User: The target is the HIT domain of NitFhit, the nitrilase and fragile histidine triad fusion protein of Caenorhabditis elegans.

Target sequence: GGLKFARFNIPADHIFYSTPHSFVFVNLKPVTDGHVLVSPKRVVPRLTDLTDAETADLFIVAKKVQAMLEKHHNVTSTTICVQDGKDAGQTVPHVHIHILPRRAGDFGD

Starting antibody Fv, numbered sequentially along each chain: VH: EVQLVQSGAEVKKPGSSVKVSCKASGYTFLDSYMHWVRQAPGQGLEWIGEILVEYEWTNYNQKFKDRATLTVDKSTSTAYMELSSLRSEDTAVYYCARQVLDPDEDNPIDIWGQGTLVTVSS VL: DIQMTQSPSSVSASVGDRVTITCKASQGISNDLAWYQQKPGKSPKLLIYAANKLGSGVPSRFSDSGSGTDFTLTISSLQPEDFATYFCQQSGGPPITFGGGTKVEIK

Backbone model:
Amino acid sequence: GGLKFARFNIPADHIFYSTPHSFVFVNLKPVTDGHVLVSPKRVVPRLTDLTDAETADLFIVAKKVQAMLEKHHNVTSTTICVQDGKDAGQTVPHVHIHILPRRAGDFGD
Amino acid sequence: EVQLVQSGAEVKKPGSSVKVSCKASGYTFLDSYMHWVRQAPGQGLEWIGEILVEYEWTNYNQKFKDRATLTVDKSTSTAYMELSSLRSEDTAVYYCARQVLDPDEDNPIDIWGQGTLVTVSS
Amino acid sequence: DIQMTQSPSSVSASVGDRVTITCKASQGISNDLAWYQQKPGKSPKLLIYAANKLGSGVPSRFSDSGSGTDFTLTISSLQPEDFATYFCQQSGGPPITFGGGTKVEIK
Repeated sequence: GGLKFARFNIPADHIFYSTPHSFVFVNLKPVTDGHVLVSPKRVVPRLTDLTDAETADLFIVAKKVQAMLEKHHNVTSTTICVQDGKDAGQTVPHVHIHILPRRAGDFGD
Repeated sequence: EVQLVQSGAEVKKPGSSVKVSCKASGYTFLDSYMHWVRQAPGQGLEWIGEILVEYEWTNYNQKFKDRATLTVDKSTSTAYMELSSLRSEDTAVYYCARQVLDPDEDNPIDIWGQGTLVTVSS
Repeated sequence: DIQMTQSPSSVSASVGDRVTITCKASQGISNDLAWYQQKPGKSPKLLIYAANKLGSGVPSRFSDSGSGTDFTLTISSLQPEDFATYFCQQSGGPPITFGGGTKVEIK
């Protein structure tokens, strides 16, 4: 068993946290060490397609995951971003929040 | 019965465009991707791109991104593939193929149209 | 792009023979593999998806084994209607790519 990310199947062993509305999984092409994604379970492409409940849950989960990853990776900074829409760089038609734990020099400042 | 019925064969000159239609029936068109795949004579299969029907979200094989346009008409359950700036190497059979979005199942590309031969010659 | 290397390119076989066709992905695709059968002048027909599930109406003599990068389609006892070309297809990463095909011919 697993969950859908657009048309892609995310295996259960790549999912390390979920709620009734959202799930957290590892990015297949991480930008930094510990790069994870948070998505609603419902397959919808745009943030504006989410219900208020889905939106609240999604960002509450993102906050919790940030705290967990900062502790795990021993960092004190995190980039949280959403590319919403094709012109913003979204390639997968499913809402997802990027969570990237950060440390000095990881992108070459 | 699920069916994808494509428009008829076309003969085109280099530099022109072609628009192939694919009429879907027997399933919920909105709950699916439509894929487009071509096959040159004696050759294998080449994916052109996909459209997520409900949201009209397209993704293209980079090879075709500047020349291919995928659209749908939801009211007639019809998908379209337009290929511009045609060359002789675009001579191929063009297929539409559907992928159902069922969150509880694996979702293959399972039903293909009959194919549309596009011949590009001067 | 994920390359799908399919072998052999052709095989000559008789009715009743066991036929195996292999497909290798250039990187891991988990079980996101399908097999298609194509007869001359016809569109592809789905045989197997998710690396081990039979398509609708597909007889049980068709099976797949493998995961990750190495996959094998087996026809346990070849029937007259099985003479065709077979393609594997990956959907584990964009773009979707296909193997080069294996033509199964009557001996």

Expert: All structures and binding effects discussed here are predicted by computation rather than measured.

User: What does VH Y33Q do?

Expert: Predicted affinity decreases with VH Y33Q. In CDR-H1, VH Tyr33 rests against Arg7 in a target loop, whereas the glutamine variant cannot be placed reliably on the target. An aromatic ring offers arginine a broad, flat surface, which a flexible amide probably cannot replace. The starting design remains the template, the design on which the next change is made.

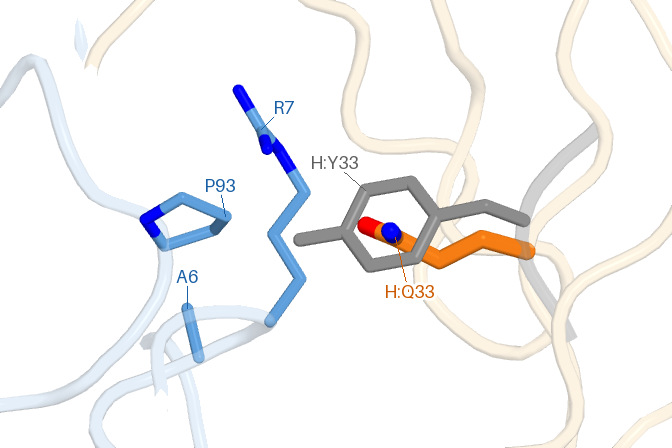
VH Y33Q is shown with the old side chain in gray, the new one in orange, and target Ala6, Arg7 and Pro93 in blue. Only one of the repeated predictions is pictured each time, with dashes for its possible hydrogen bonds; a bond that most other predictions lack is treated as absent in the text.

User: What about VH W57L?

Expert: This change is predicted to destabilize the complex. VH Trp57, in CDR-H2, spans target Pro45, Gly85, Lys86, Gln90 and Pro93. With leucine, no dependable binding arrangement emerges. Leucine is hydrophobic too, but likely too small to cover that patch, so tryptophan stays.

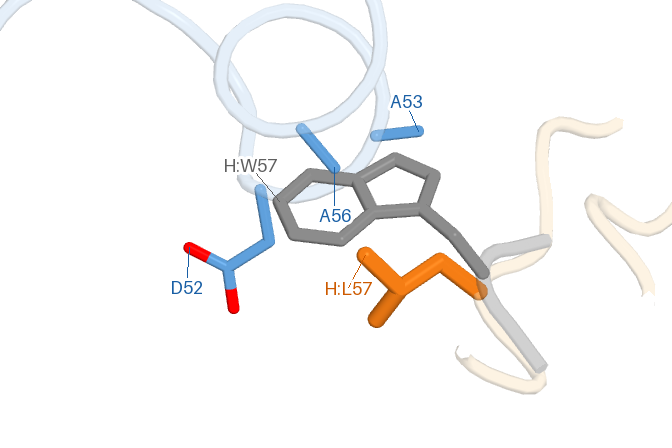
VH W57L is shown near target Asp52, Ala53 and Ala56, with the old binder overlaid on the new pose.

User: How does VL G92A fare?

Expert: It increases predicted affinity. VL Gly92, in CDR-L3, has no consistent contact with the target, and alanine only grazes target Phe8. The methyl group may add a little nonpolar contact or restrict the loop's flexibility. VL G92A enters the template.

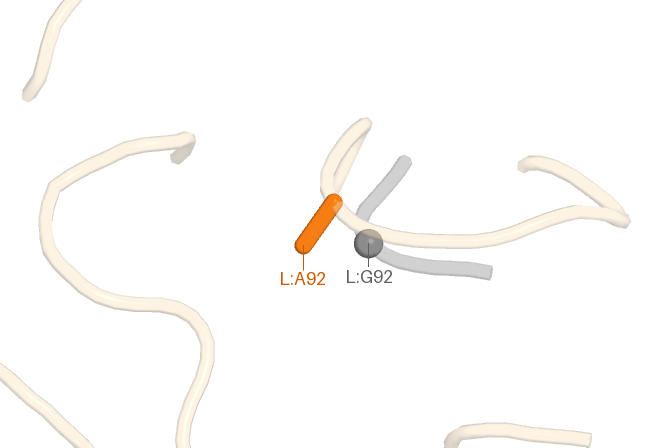
The close-up shows VL G92A, with no target residue near enough to draw.

User: What happens with VH P103D?

Expert: Predicted affinity decreases. In CDR-H3, VH Pro103 brushes target Lys4, while aspartate brushes target Val43 instead. VH Asp106 gains a hydrogen bond to target Asn9, but VL Asp32 loses its own to that residue, and VH Glu105 loses a backbone hydrogen bond to target Lys4. Removing the rigid proline may rearrange the loop and its neighbors. The template keeps proline.

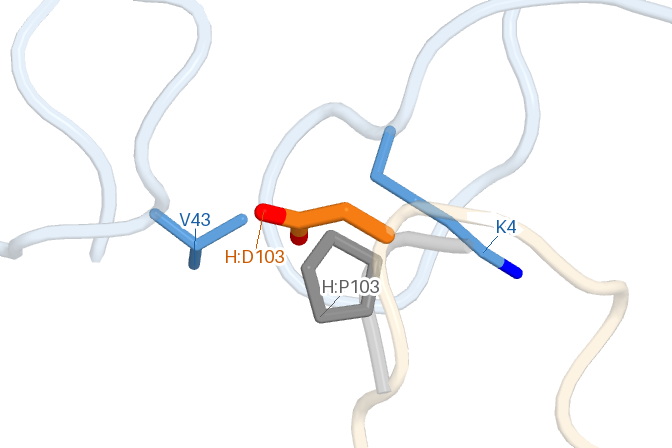
VH P103D appears with target Lys4 and Val43.

User: And VH T58D?

Expert: VH T58D is predicted to stabilize the complex. VH Thr58, in CDR-H2, holds target Lys86 through a backbone hydrogen bond and a further hydrogen bond. Aspartate keeps the backbone bond and forms a salt bridge with the lysine. Pairing opposite charges plausibly explains the gain, and the change joins VL G92A in the template.

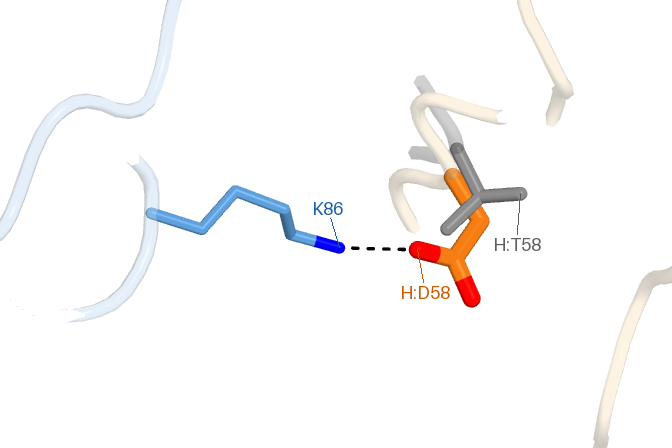
VH T58D is shown beside target Lys86.

User: What is the effect of VH Q99M?

Expert: Predicted affinity increases at this step. Both glutamine and methionine at this CDR-H3 position lie against target Arg7, but methionine may fit the nonpolar stretch of the arginine better. A hydrogen bond also appears between VH Asn107 and target Lys4, so the benefit need not be wholly local. VH Q99M is carried forward.

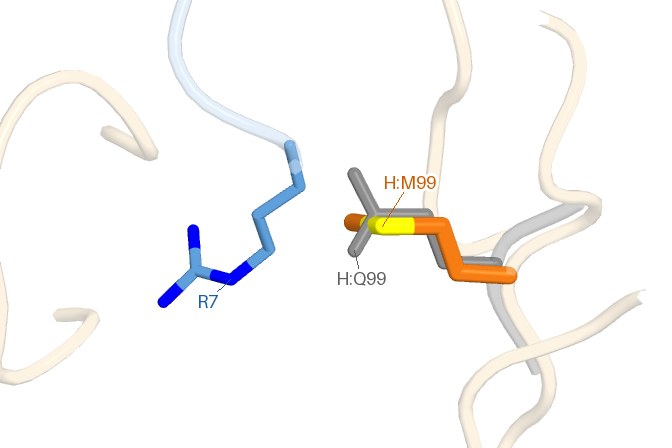
VH Q99M is shown beside target Arg7.

User: What does VH P103D do on this template?

Expert: Here it leaves predicted affinity about the same. Proline lightly touches target Lys4, and aspartate lightly touches both target Lys4 and Val43. The backbone hydrogen bond from VH Glu105 to target Lys4 disappears again, so that loss alone seems not to explain the earlier decrease. A change's effect can depend on the surrounding sequence. This one is not adopted.

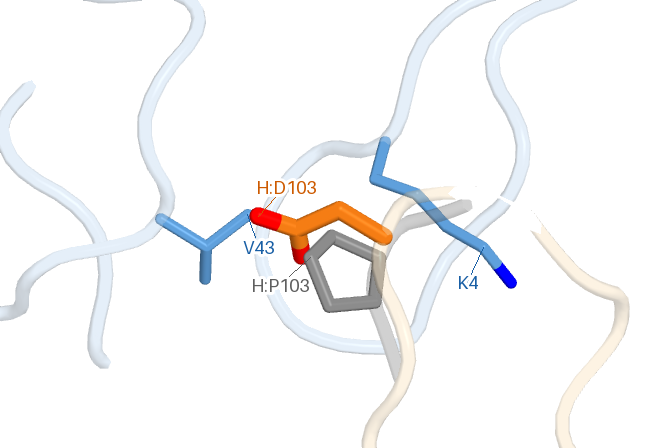
The view shows VH P103D with target Lys4 and Val43.

User: How about VL P94D?

Expert: The predicted stability of the complex is essentially unchanged. VL Pro94, in CDR-L3, sits against target Phe8, while aspartate only skims target Phe8 and Lys29, without a salt bridge. VH Asn107 also loses its hydrogen bond to target Lys4. The contacts do not show what, if anything, offsets these losses. The template stays as it is.

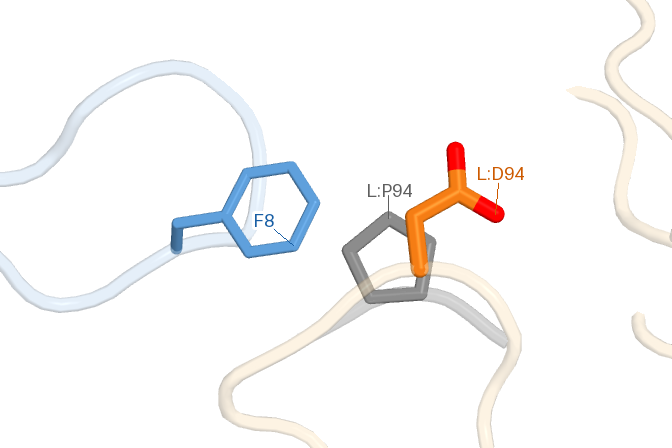
VL P94D is drawn with target Phe8.

User: What comes of VH N107T?

Expert: Predicted affinity holds roughly steady. In CDR-H3, VH Asn107 hydrogen-bonds to target Lys4, which threonine scarcely reaches. Meanwhile, VH Asp102 gains a backbone hydrogen bond to that lysine, and VH Asn59 bonds to the backbone of target Thr91. These may compensate, but asparagine is retained.

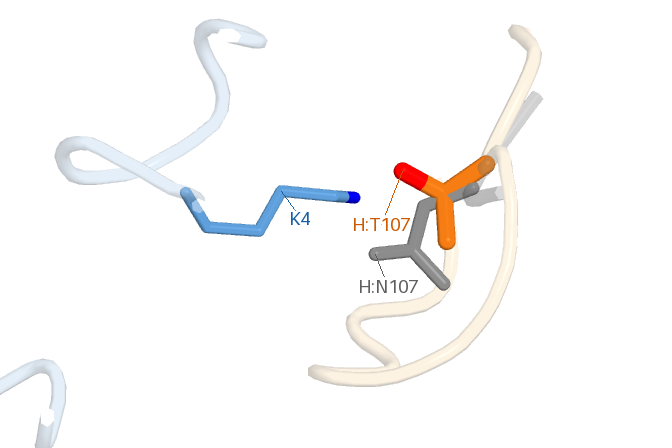
VH N107T is drawn with target Lys4.

User: And VL A92Y?

Expert: It is predicted neither to stabilize nor to destabilize the complex appreciably. VL Ala92 grazes target Phe8, and tyrosine extends that faint contact to target His14 and Leu28, while the bond between VH Asn107 and target Lys4 is lost. The ring apparently has room but finds no snug fit. Alanine stays.

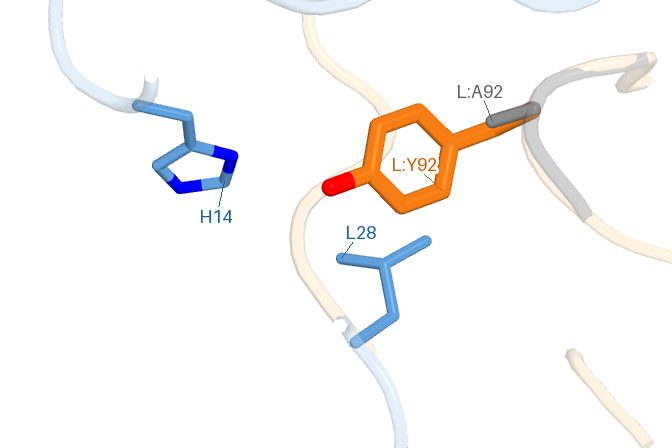
VL A92Y appears with target His14 and Leu28.

User: What does VH W57V do?

Expert: Predicted affinity decreases sharply. In the current template, VH Trp57 covers target Pro45, Gly85, Lys86, Gln90, Val92 and Pro93. The valine variant has no trustworthy placement, so its contacts cannot be interpreted. A short, branched side chain presumably cannot bridge these target segments, and the change is dropped.

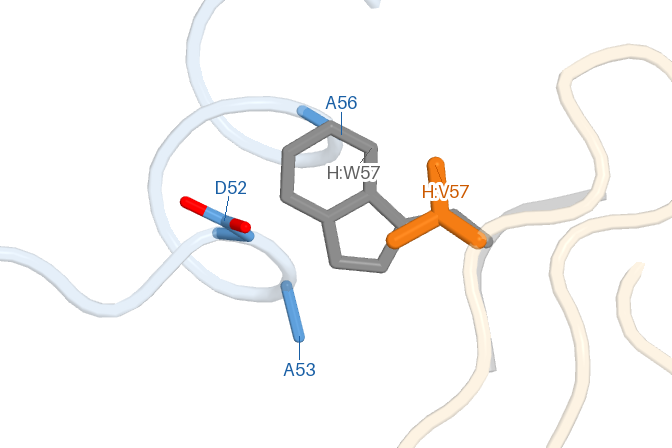
VH W57V is shown near target Asp52, Ala53 and Ala56, with the old binder overlaid on the new pose.

User: How does VH L30T compare with the template?

Expert: Predicted affinity is about level with it. Neither leucine nor threonine at this CDR-H1 position makes lasting contact with the target, which fits the result. The bond between VH Asn107 and target Lys4 again vanishes without evident cost, suggesting that it contributes little. Leucine is kept.

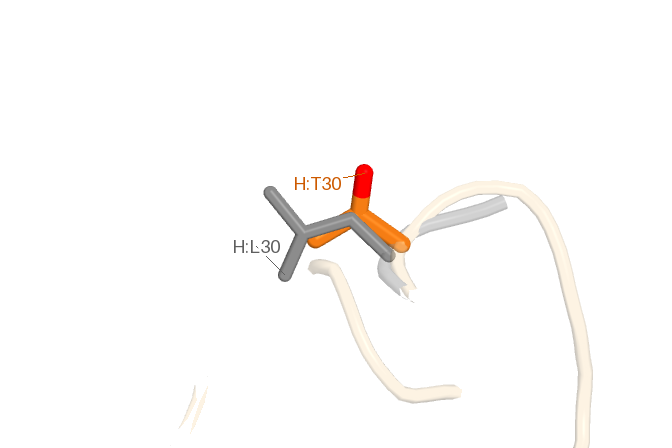
The close-up shows VH L30T, with no target residue within drawing range.

User: What about VH W57Y?

Expert: Tyrosine here is predicted to destabilize the complex. It still lies against target Lys86, Gln90 and Pro93 and adds a hydrogen bond to that glutamine, but gives up tryptophan's packing with target Pro45, Gly85 and Val92.

Elsewhere, VH Glu56 replaces VH Asp58 in making a backbone hydrogen bond to target Lys86, VH Asn59 bonds to the backbone of target Thr91, and VH Pro103 settles against target Val43. VH Glu50 and VL Ile96 lose their packing with target Arg7. The new contacts apparently do not repay the lost coverage, so the template is unchanged.

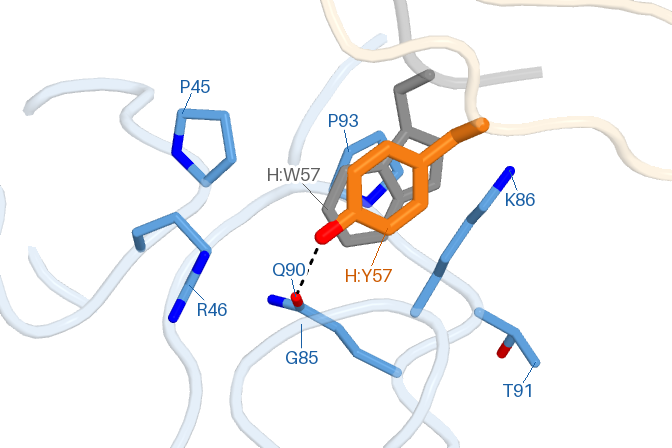
VH W57Y is shown among target Pro45, Arg46, Gly85, Lys86, Gln90, Thr91 and Pro93.

User: And VH W57T?

Expert: It brings a large decrease in predicted affinity. Where tryptophan reaches from target Pro45 across to Pro93, threonine yields no reliable bound arrangement. It resembles valine in size and probably leaves the same surface uncovered. The change is set aside.

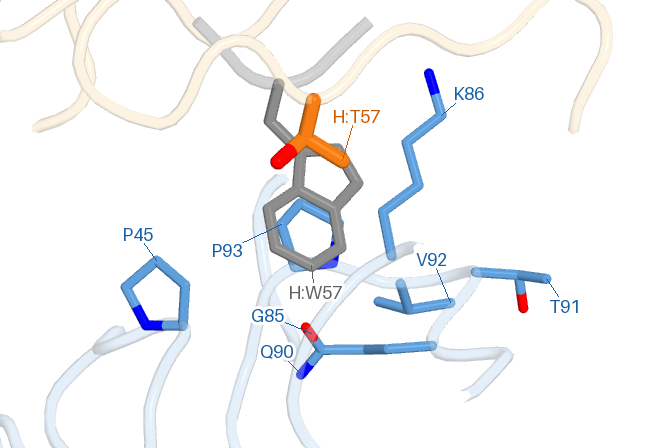
VH W57T is shown among target Pro45, Gly85, Lys86, Gln90, Thr91, Val92 and Pro93.

User: What happens with VH W57Q?

Expert: This step is predicted to destabilize the complex greatly. Glutamine hydrogen-bonds to the backbone of target Gln90, but of tryptophan's packing partners it keeps only target Pro93. VH Asp58 trades its backbone hydrogen bond to target Lys86 for packing, VH Asn59 bonds to the backbone of target Thr91, and VH Glu50 loses its packing with target Arg7. As with tyrosine, added hydrogen bonds seem a poor substitute for a broad ring. Tryptophan remains.

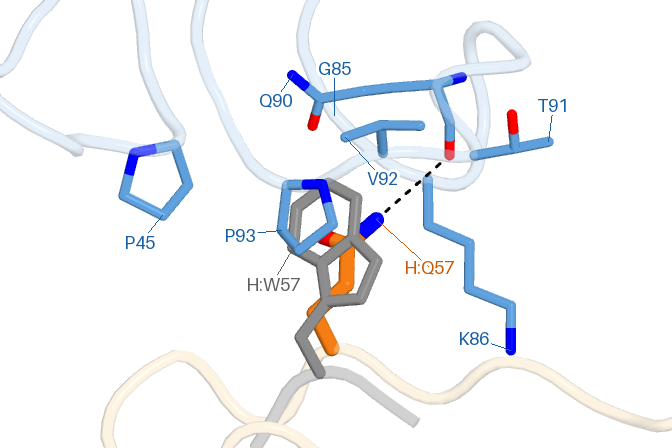
VH W57Q is shown among target Pro45, Gly85, Lys86, Gln90, Thr91, Val92 and Pro93.

User: Which design is best overall?

Expert: It is the template carrying VH T58D/Q99M and VL G92A. Its predicted affinity is far higher than that of the starting design, although confidence in the modelled interface is moderate.

Final design: VH: EVQLVQSGAEVKKPGSSVKVSCKASGYTFLDSYMHWVRQAPGQGLEWIGEILVEYEWDNYNQKFKDRATLTVDKSTSTAYMELSSLRSEDTAVYYCARMVLDPDEDNPIDIWGQGTLVTVSS VL: DIQMTQSPSSVSASVGDRVTITCKASQGISNDLAWYQQKPGKSPKLLIYAANKLGSGVPSRFSDSGSGTDFTLTISSLQPEDFATYFCQQSAGPPITFGGGTKVEIK

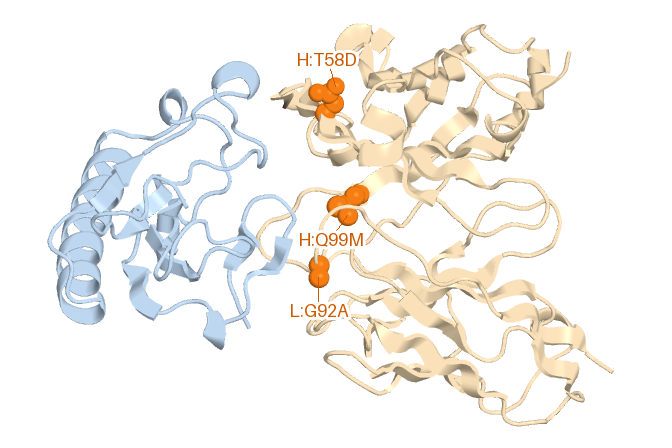
The whole complex shows the target in pale blue and the binder in pale orange, with the side chains of VH T58D/Q99M and VL G92A as orange spheres.

User: What does this target want from a binder?

Expert: The predictions favor close packing at two sites. The target patch formed by Pro45, Gly85, Lys86, Gln90, Val92 and Pro93 prefers the large ring of VH Trp57, flanked by VH Leu52 and VH Tyr55, with the acidic VH Asp58 pairing with target Lys86. Around target Arg7, they favor the aromatic VH Tyr33 and the flexible, nonpolar VH Met99. VH His35, VL Ile96 and a salt bridge from VH Glu50 complete that enclosure, though no step tests them directly.

At the edge, alanine is favored over glycine at VL position 92, and tyrosine adds nothing clear. The changes tried at VH Leu30, VH Asn107 and VL Pro94 are tolerated without predicted gain, while VH P103D is neutral at best. The predictions argue against glutamine at VH position 33 and, above all, against shrinking VH Trp57, even when the replacement offers a new hydrogen bond.